The target is an anti-sigma factor antagonist from Marinifilaceae.

Target sequence: MLNFRMEDQSVVASLEGTRRINSKISDLVKKEIIEFIEQSGKQIVLDLKGISFIDSQGFSALKAIAELACAQDRLFALANVSDDVLELVELVGLKDAFVIGKN

Starting nanobody, numbered sequentially along the chain: QLQLVESGGGLVQPGGSLRLSCAASGFNINTYAMAWVRQPHGKGLEYIATIVTLIDYIWYSDSVKGRFTISRDNAKNTLYLQMNSLKPEDTAMYYCARLRQTIFGLEIAYKGQGTQVTVSS

The predicted pose of the binder on its target:
Amino acid sequence: MLNFRMEDQSVVASLEGTRRINSKISDLVKKEIIEFIEQSGKQIVLDLKGISFIDSQGFSALKAIAELACAQDRLFALANVSDDVLELVELVGLKDAFVIGKN
Amino acid sequence: QLQLVESGGGLVQPGGSLRLSCAASGFNINTYAMAWVRQPHGKGLEYIATIVTLIDYIWYSDSVKGRFTISRDNAKNTLYLQMNSLKPEDTAMYYCARLRQTIFGLEIAYKGQGTQVTVSS
């Protein structure tokens, strides 16, 4: 489940009850973050604290969010990215698609 | 509207120091990716330092790492570049830039008029 925290110039989204972004939750993550991008003029941070794995559908969802953020001149940043997740980002060739802050 | 104004450039001897300032207006520098870029005369732009405050990210090019420090003052909405151990190769026009995110990385969206740094004995 995504939780959203409104800050002065950004919205911080975090995940509860999961250590993985997989096919079961990737569509929910994409839908909810896209709705916030469309409803808010704020920058978007996805807090990946506690996330140890992202599958191909999870990366497809994150890439779609990044593409929408780019189209609307918004920043979509990933925060607290673990070494395991960063390795996956690099393996699938998407490191440049995201603004990444390490854990 | 949106404005970036660089200052603090000048003539300095090799080994010297300068501090560049970039006053931003029309937006909050803490919510965008910001950079210092430079252009030596007759050459292309070089990204030398990037800061993304929202996620506590700072990057330096190998050419300046260890000698230059990017920083900010949130109350003044101002970006800084402290340049130490300056070399003749650092001679360039220095620009403050607001970056936009693309799927291929960060690109310049807005750039100021620049401030000249000349390192010469």

Every structure and every change in binding described here is computed by a model, not measured in the lab.

Does Y57->F in the nanobody undermine what the starting design already does well against the target?

Prediction: Yes, it undermines it. Y57 only grazes target I100, yet without its hydroxyl the model cannot place the binder with confidence. So faint a contact does not explain the loss.

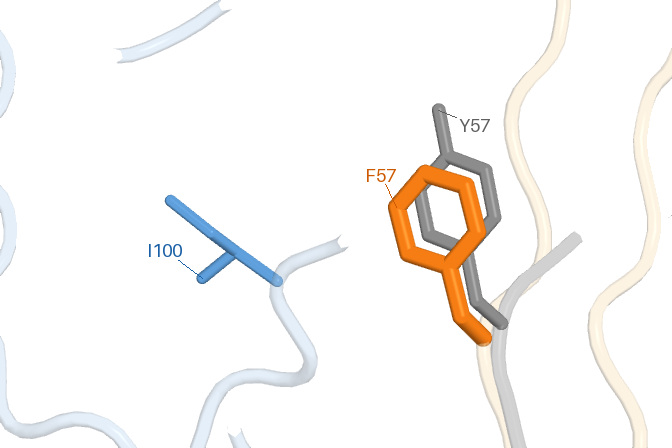
Binder substitution Y57->F near target I100, with the old side chain in gray, the new one in orange and the target in blue. Here and below, any dashes link polar atoms that lie close in one sampled model; the text goes by what most predictions agree on, which may be fewer bonds.

Does T31->N sacrifice modelled binding strength?

Prediction: Yes, strength is sacrificed. T31 rests against target Q9 and hydrogen-bonds through its backbone to target Q43, while the variant has no reliable pose. The larger, more polar amide may fit poorly so close to those glutamines.

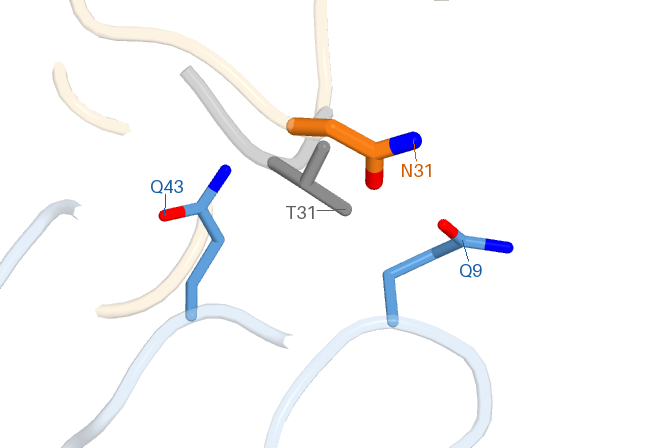
T31->N with target Q9 and Q43.

Is the G105->N variant predicted to strengthen or weaken binding?

Prediction: It weakens it greatly. G105 forms a backbone-to-backbone hydrogen bond with target D96, and asparagine leaves the binding mode uncertain. Having no side chain, glycine may allow a close approach or a backbone shape that this bond needs.

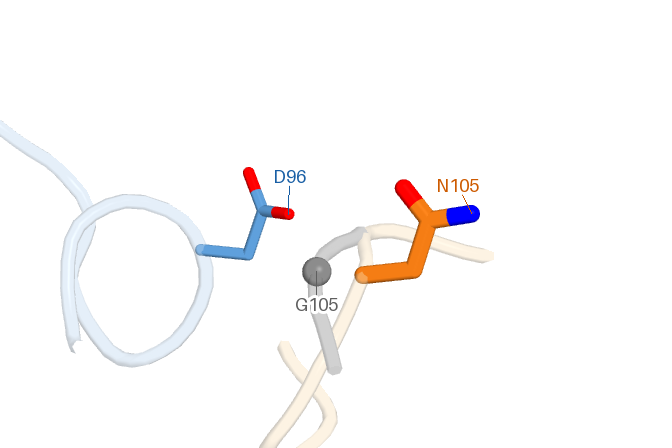
G105->N with target D96.

Is L54->Q expected to be a gain-of-affinity substitution?

Prediction: No, it sharply reduces affinity. L54 nestles against target S10, Q43 and V45, whereas glutamine yields no convincing complex. A polar amide probably pays too much for shedding water at a spot that suits hydrocarbon.

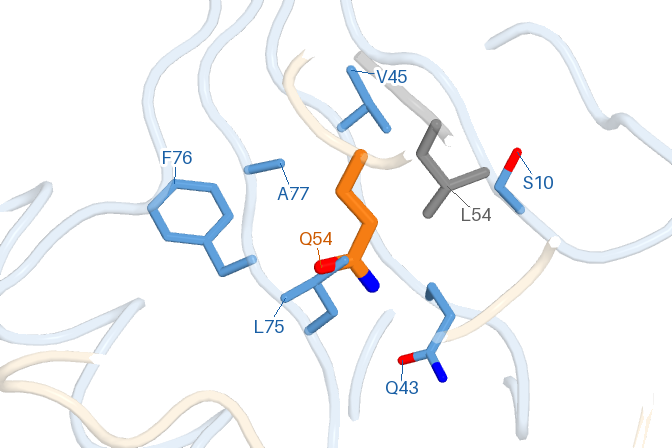
L54->Q, with the variant laid onto the earlier pose, among target S10, Q43, V45, L75, F76 and A77.

Does Q101->R undermine the best design so far, which is still the starting one?

Prediction: Yes, severely. Q101 lies against target L75 and V99 and hydrogen-bonds to the backbone of target F76 and A97. With arginine, no dependable pose emerges. Glutamine both donates and accepts hydrogen bonds, and the longer, charged arginine likely cannot reproduce its fit.

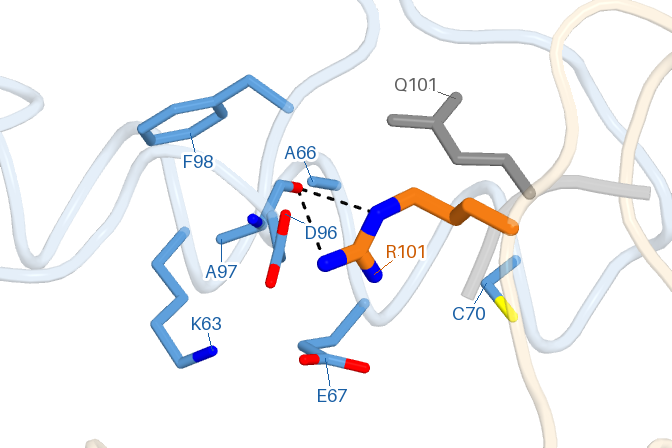
Q101->R among target K63, A66, E67, C70, D96, A97 and F98.

Does N28->G + G105->A sacrifice predicted binding strength?

Prediction: Yes, a great deal of it. N28 only brushes target Q9, G105 makes the backbone bond to target D96, and the variant cannot be placed reliably. Even a methyl group may be too much at 105, but neither substitution is tested alone.

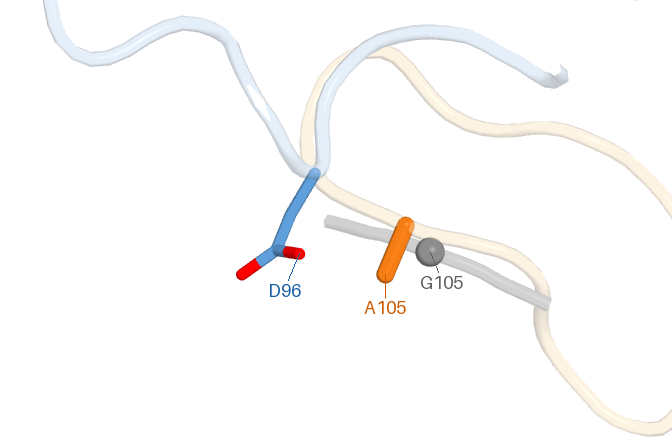
G105->A with target D96.

Is the Y32->N + R100->A variant predicted to strengthen or weaken binding?

Prediction: It weakens it greatly. Y32 has only marginal contact with target Q43, as does R100 with target C70 and D73, yet replacing both leaves no trustworthy pose. These contacts explain neither the size of the loss nor which substitution causes it.

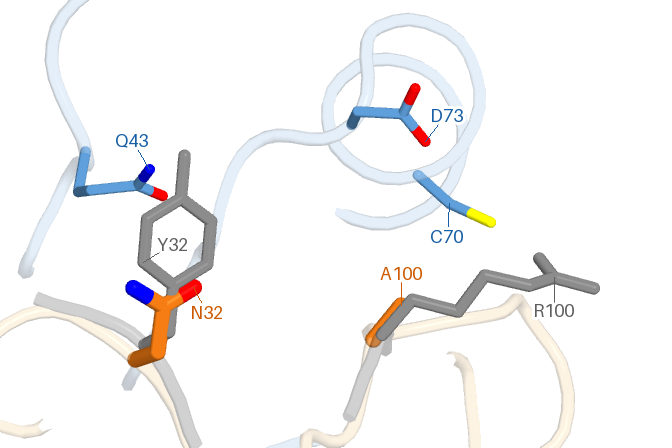
Y32->N + R100->A with target Q43, C70 and D73.

Is I103->L a gain-of-affinity substitution in the model?

Prediction: Yes, affinity improves. Leucine keeps the backbone-to-backbone hydrogen bond that isoleucine makes with target A97 and adds packing against A66 and E67 on a target helix. Binder Q101 also gains packing against target F76. Moving the branch one carbon outward seems to help the side chain meet the helix. This becomes the best design so far.

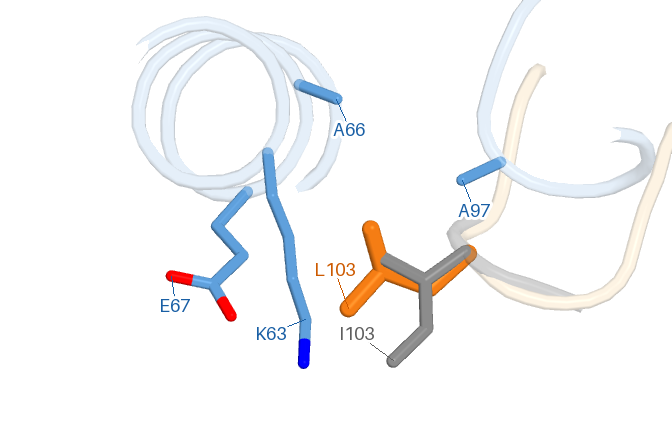
I103->L with target K63, A66, E67 and A97.

Does Y32->S undermine what the design carrying L103 does well?

Prediction: No, it keeps pace. A glancing contact with target Q43 gives way to one with target L75, and binder Q101 loses its packing against L75. The aromatic ring appears dispensable here, but serine brings no clear gain and is not kept.

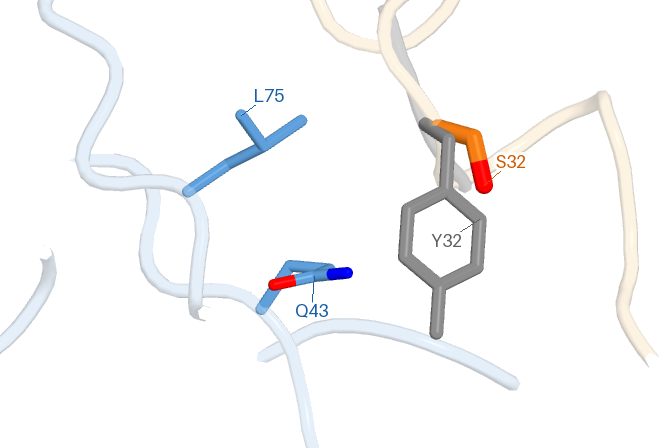
Y32->S with target Q43 and L75.

Does L54->I + E107->V sacrifice computed binding strength?

Prediction: No, strength improves. I54 retains leucine's contacts with target S10, Q43 and V45 and also reaches target L75. Binder T31 gains a hydrogen bond to target Q9 and packing against Q43, while binder I55 loses target A79. Position 107 has no steady target contact before or after. The contacts point toward a better hydrophobic fit at 54, though the credit cannot be divided. Both substitutions are carried forward.

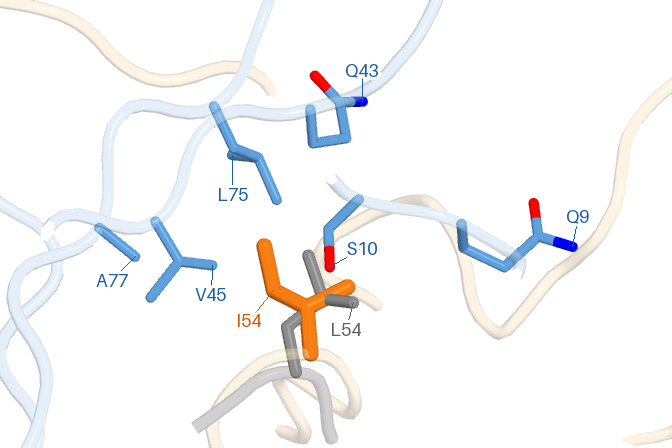
L54->I among target Q9, S10, Q43, V45, L75 and A77.

Is the G105->K variant predicted to strengthen or weaken binding?

Prediction: It falls far below the best design so far. Glycine bonds to the backbone of target D96, while lysine gives no credible pose. A positive charge near an aspartate might look attractive, but room or backbone flexibility probably matters more here.

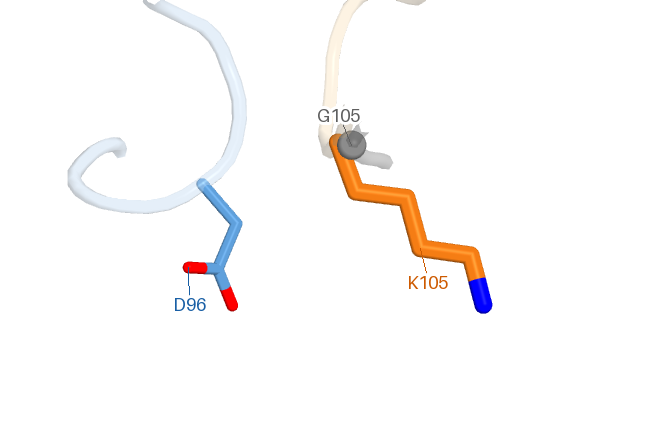
G105->K with target D96.

Is R100->L expected to be a gain-of-affinity substitution?

Prediction: No, it reduces affinity. In the best design so far, R100 now hydrogen-bonds to the backbone of target C70 and forms a salt bridge with target D73. Leucine merely leans on D73. Binder L103 picks up target K63 and A97 but loses A66, and binder I54 loses target Q43. The new packing apparently cannot replace arginine's polar bonds.

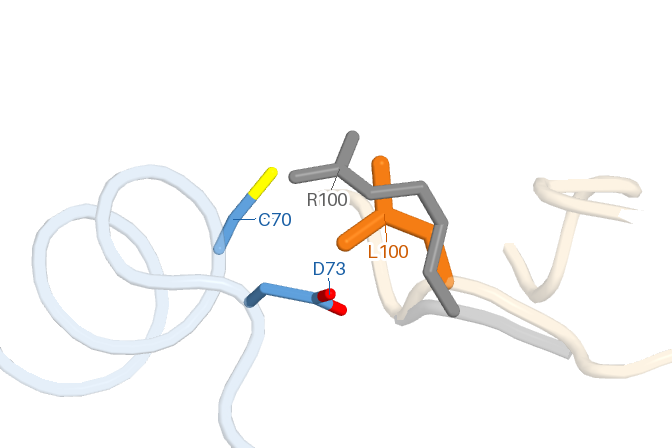
R100->L with target C70 and D73.

Does I54->V + L106->N undermine the best design so far?

Prediction: Yes, severely, and the binder adopts a different pose. Position 54 leaves target S10, Q43, V45 and L75 and only skims target A64. Position 106 trades faint contact with target L75 and V99 for packing against target C70, a hydrogen bond to that residue's backbone, and a bond from its own backbone to target D73. New hydrogen bonds need not make a better interface, and either substitution could be behind the shift.

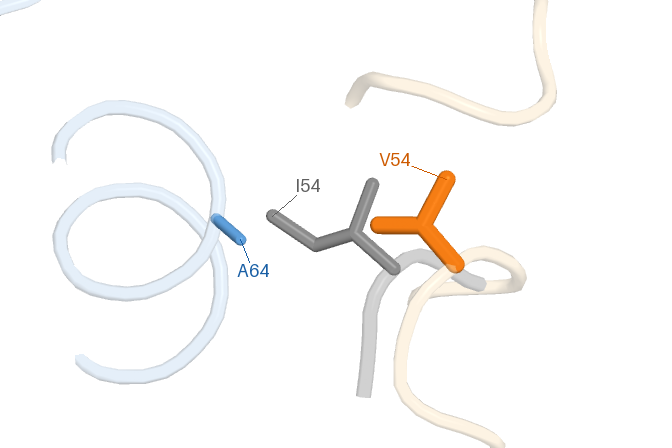
I54->V near target A64, with the old binder laid onto the new pose.

Does N28->Q sacrifice modelled binding strength?

Prediction: No, strength is about preserved. N28 scarcely reaches target Q9, and glutamine makes no lasting contact, so there seems to be little to lose. The best design so far keeps N28.

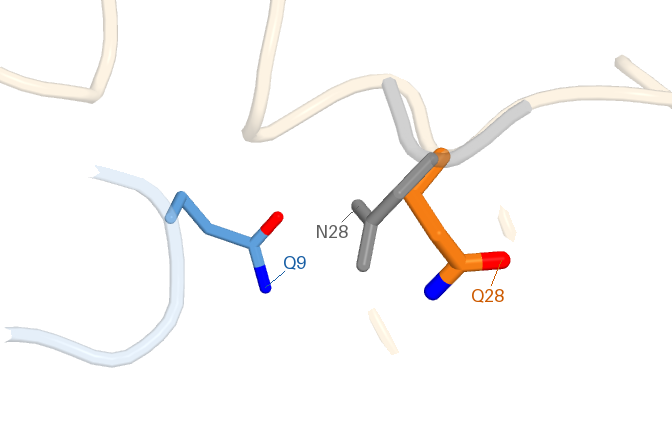
N28->Q with target Q9.

Is the T31->A variant predicted to strengthen or weaken binding?

Prediction: It strengthens it. Alanine keeps the packing against target Q9 and the backbone hydrogen bond to target Q43. It gives up threonine's hydrogen bond to Q9 and packing against Q43, and binder Q101 loses target L75. Lost contacts do not explain a gain, though a small side chain may sit more easily here, consistent with the asparagine result. A31 is carried forward.

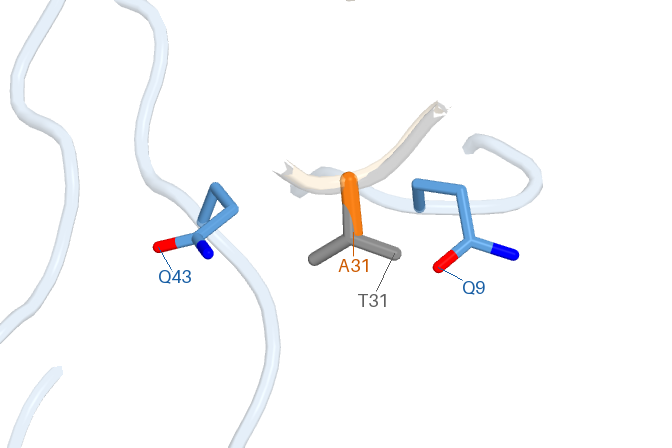
T31->A with target Q9 and Q43.

Does N30->R + Y57->L bring a gain in predicted affinity?

Prediction: No, affinity is essentially unchanged. Where N30 only grazes target Q9, arginine packs against it and forms a salt bridge with target D8. Position 57 stays peripheral, brushing target V99 as well as I100. Binder L106 gains packing against V99, while binder N28 loses the packing it now has against Q9. The salt bridge may add little, or the substitutions may offset each other. Neither is kept.

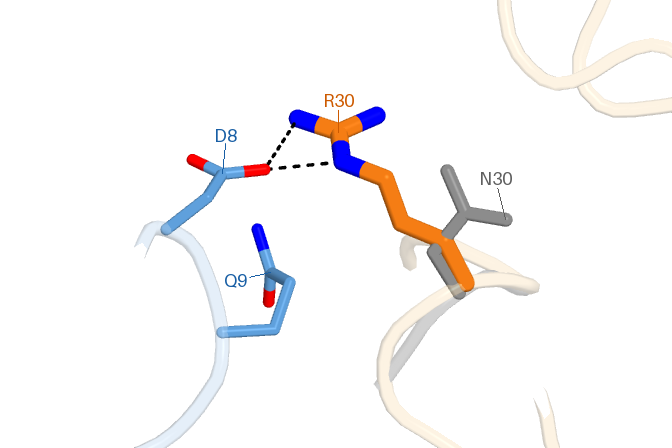
N30->R with target D8 and Q9.

Does A31->D + G105->S undermine what the best design so far does well?

Prediction: Yes, by a wide margin. A31 contacts target Q9 and Q43, G105 bonds to target D96, and with both replaced the model finds no assured pose. The result fits a preference for a small residue at 31 and glycine at 105, without separating the two.

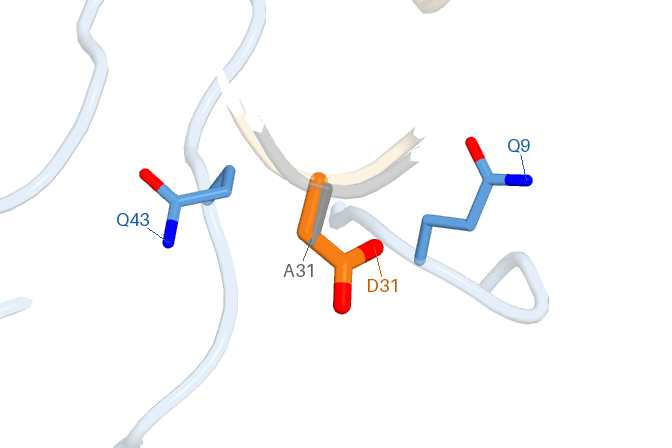
A31->D with target Q9 and Q43.

The best design overall carries T31->A + L54->I + I103->L + E107->V. It is predicted to bind far better than the start, with a confidently modelled interface.

Final sequence: QLQLVESGGGLVQPGGSLRLSCAASGFNINAYAMAWVRQPHGKGLEYIATIVTIIDYIWYSDSVKGRFTISRDNAKNTLYLQMNSLKPEDTAMYYCARLRQTLFGLVIAYKGQGTQVTVSS

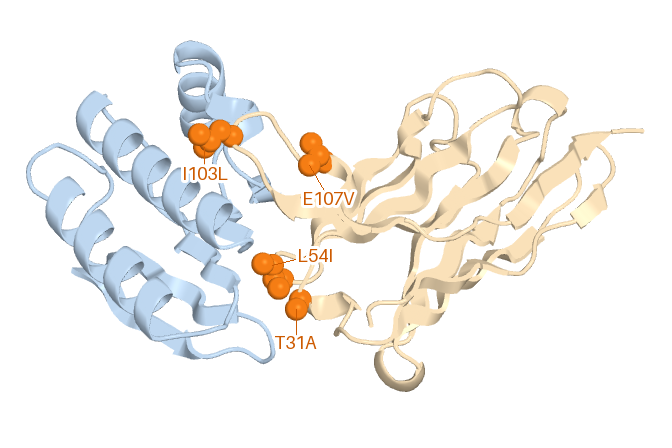
The whole final complex, with the target in pale blue, the binder in pale orange and the side chains that differ from the start as orange spheres.

What, then, does this target want from a binder? The predictions favor hydrophobic side chains against its strands: binder V52 on target V99, binder I54 on target S10, Q43, V45 and L75, and binder I55 on target V45, A77 and V99. They favor leucine at binder 103 against the helix bearing A66 and E67, and a small alanine at binder 31 beside target Q9 and Q43.

They also favor precise polar contacts. Binder Q101 bonds to the backbone of target F76 and A97, while binder L103 and G105 pair backbone to backbone with target A97 and D96, respectively. Binder R98 and R100 supply positive charge for target D73.

The predictions argue against polar glutamine at binder 54, arginine at 101, asparagine at 31, phenylalanine at 57 and losing the arginine at 100. Most consistently, they favor keeping glycine at 105, since every variant that replaces it, alone or in a pair, fares far worse.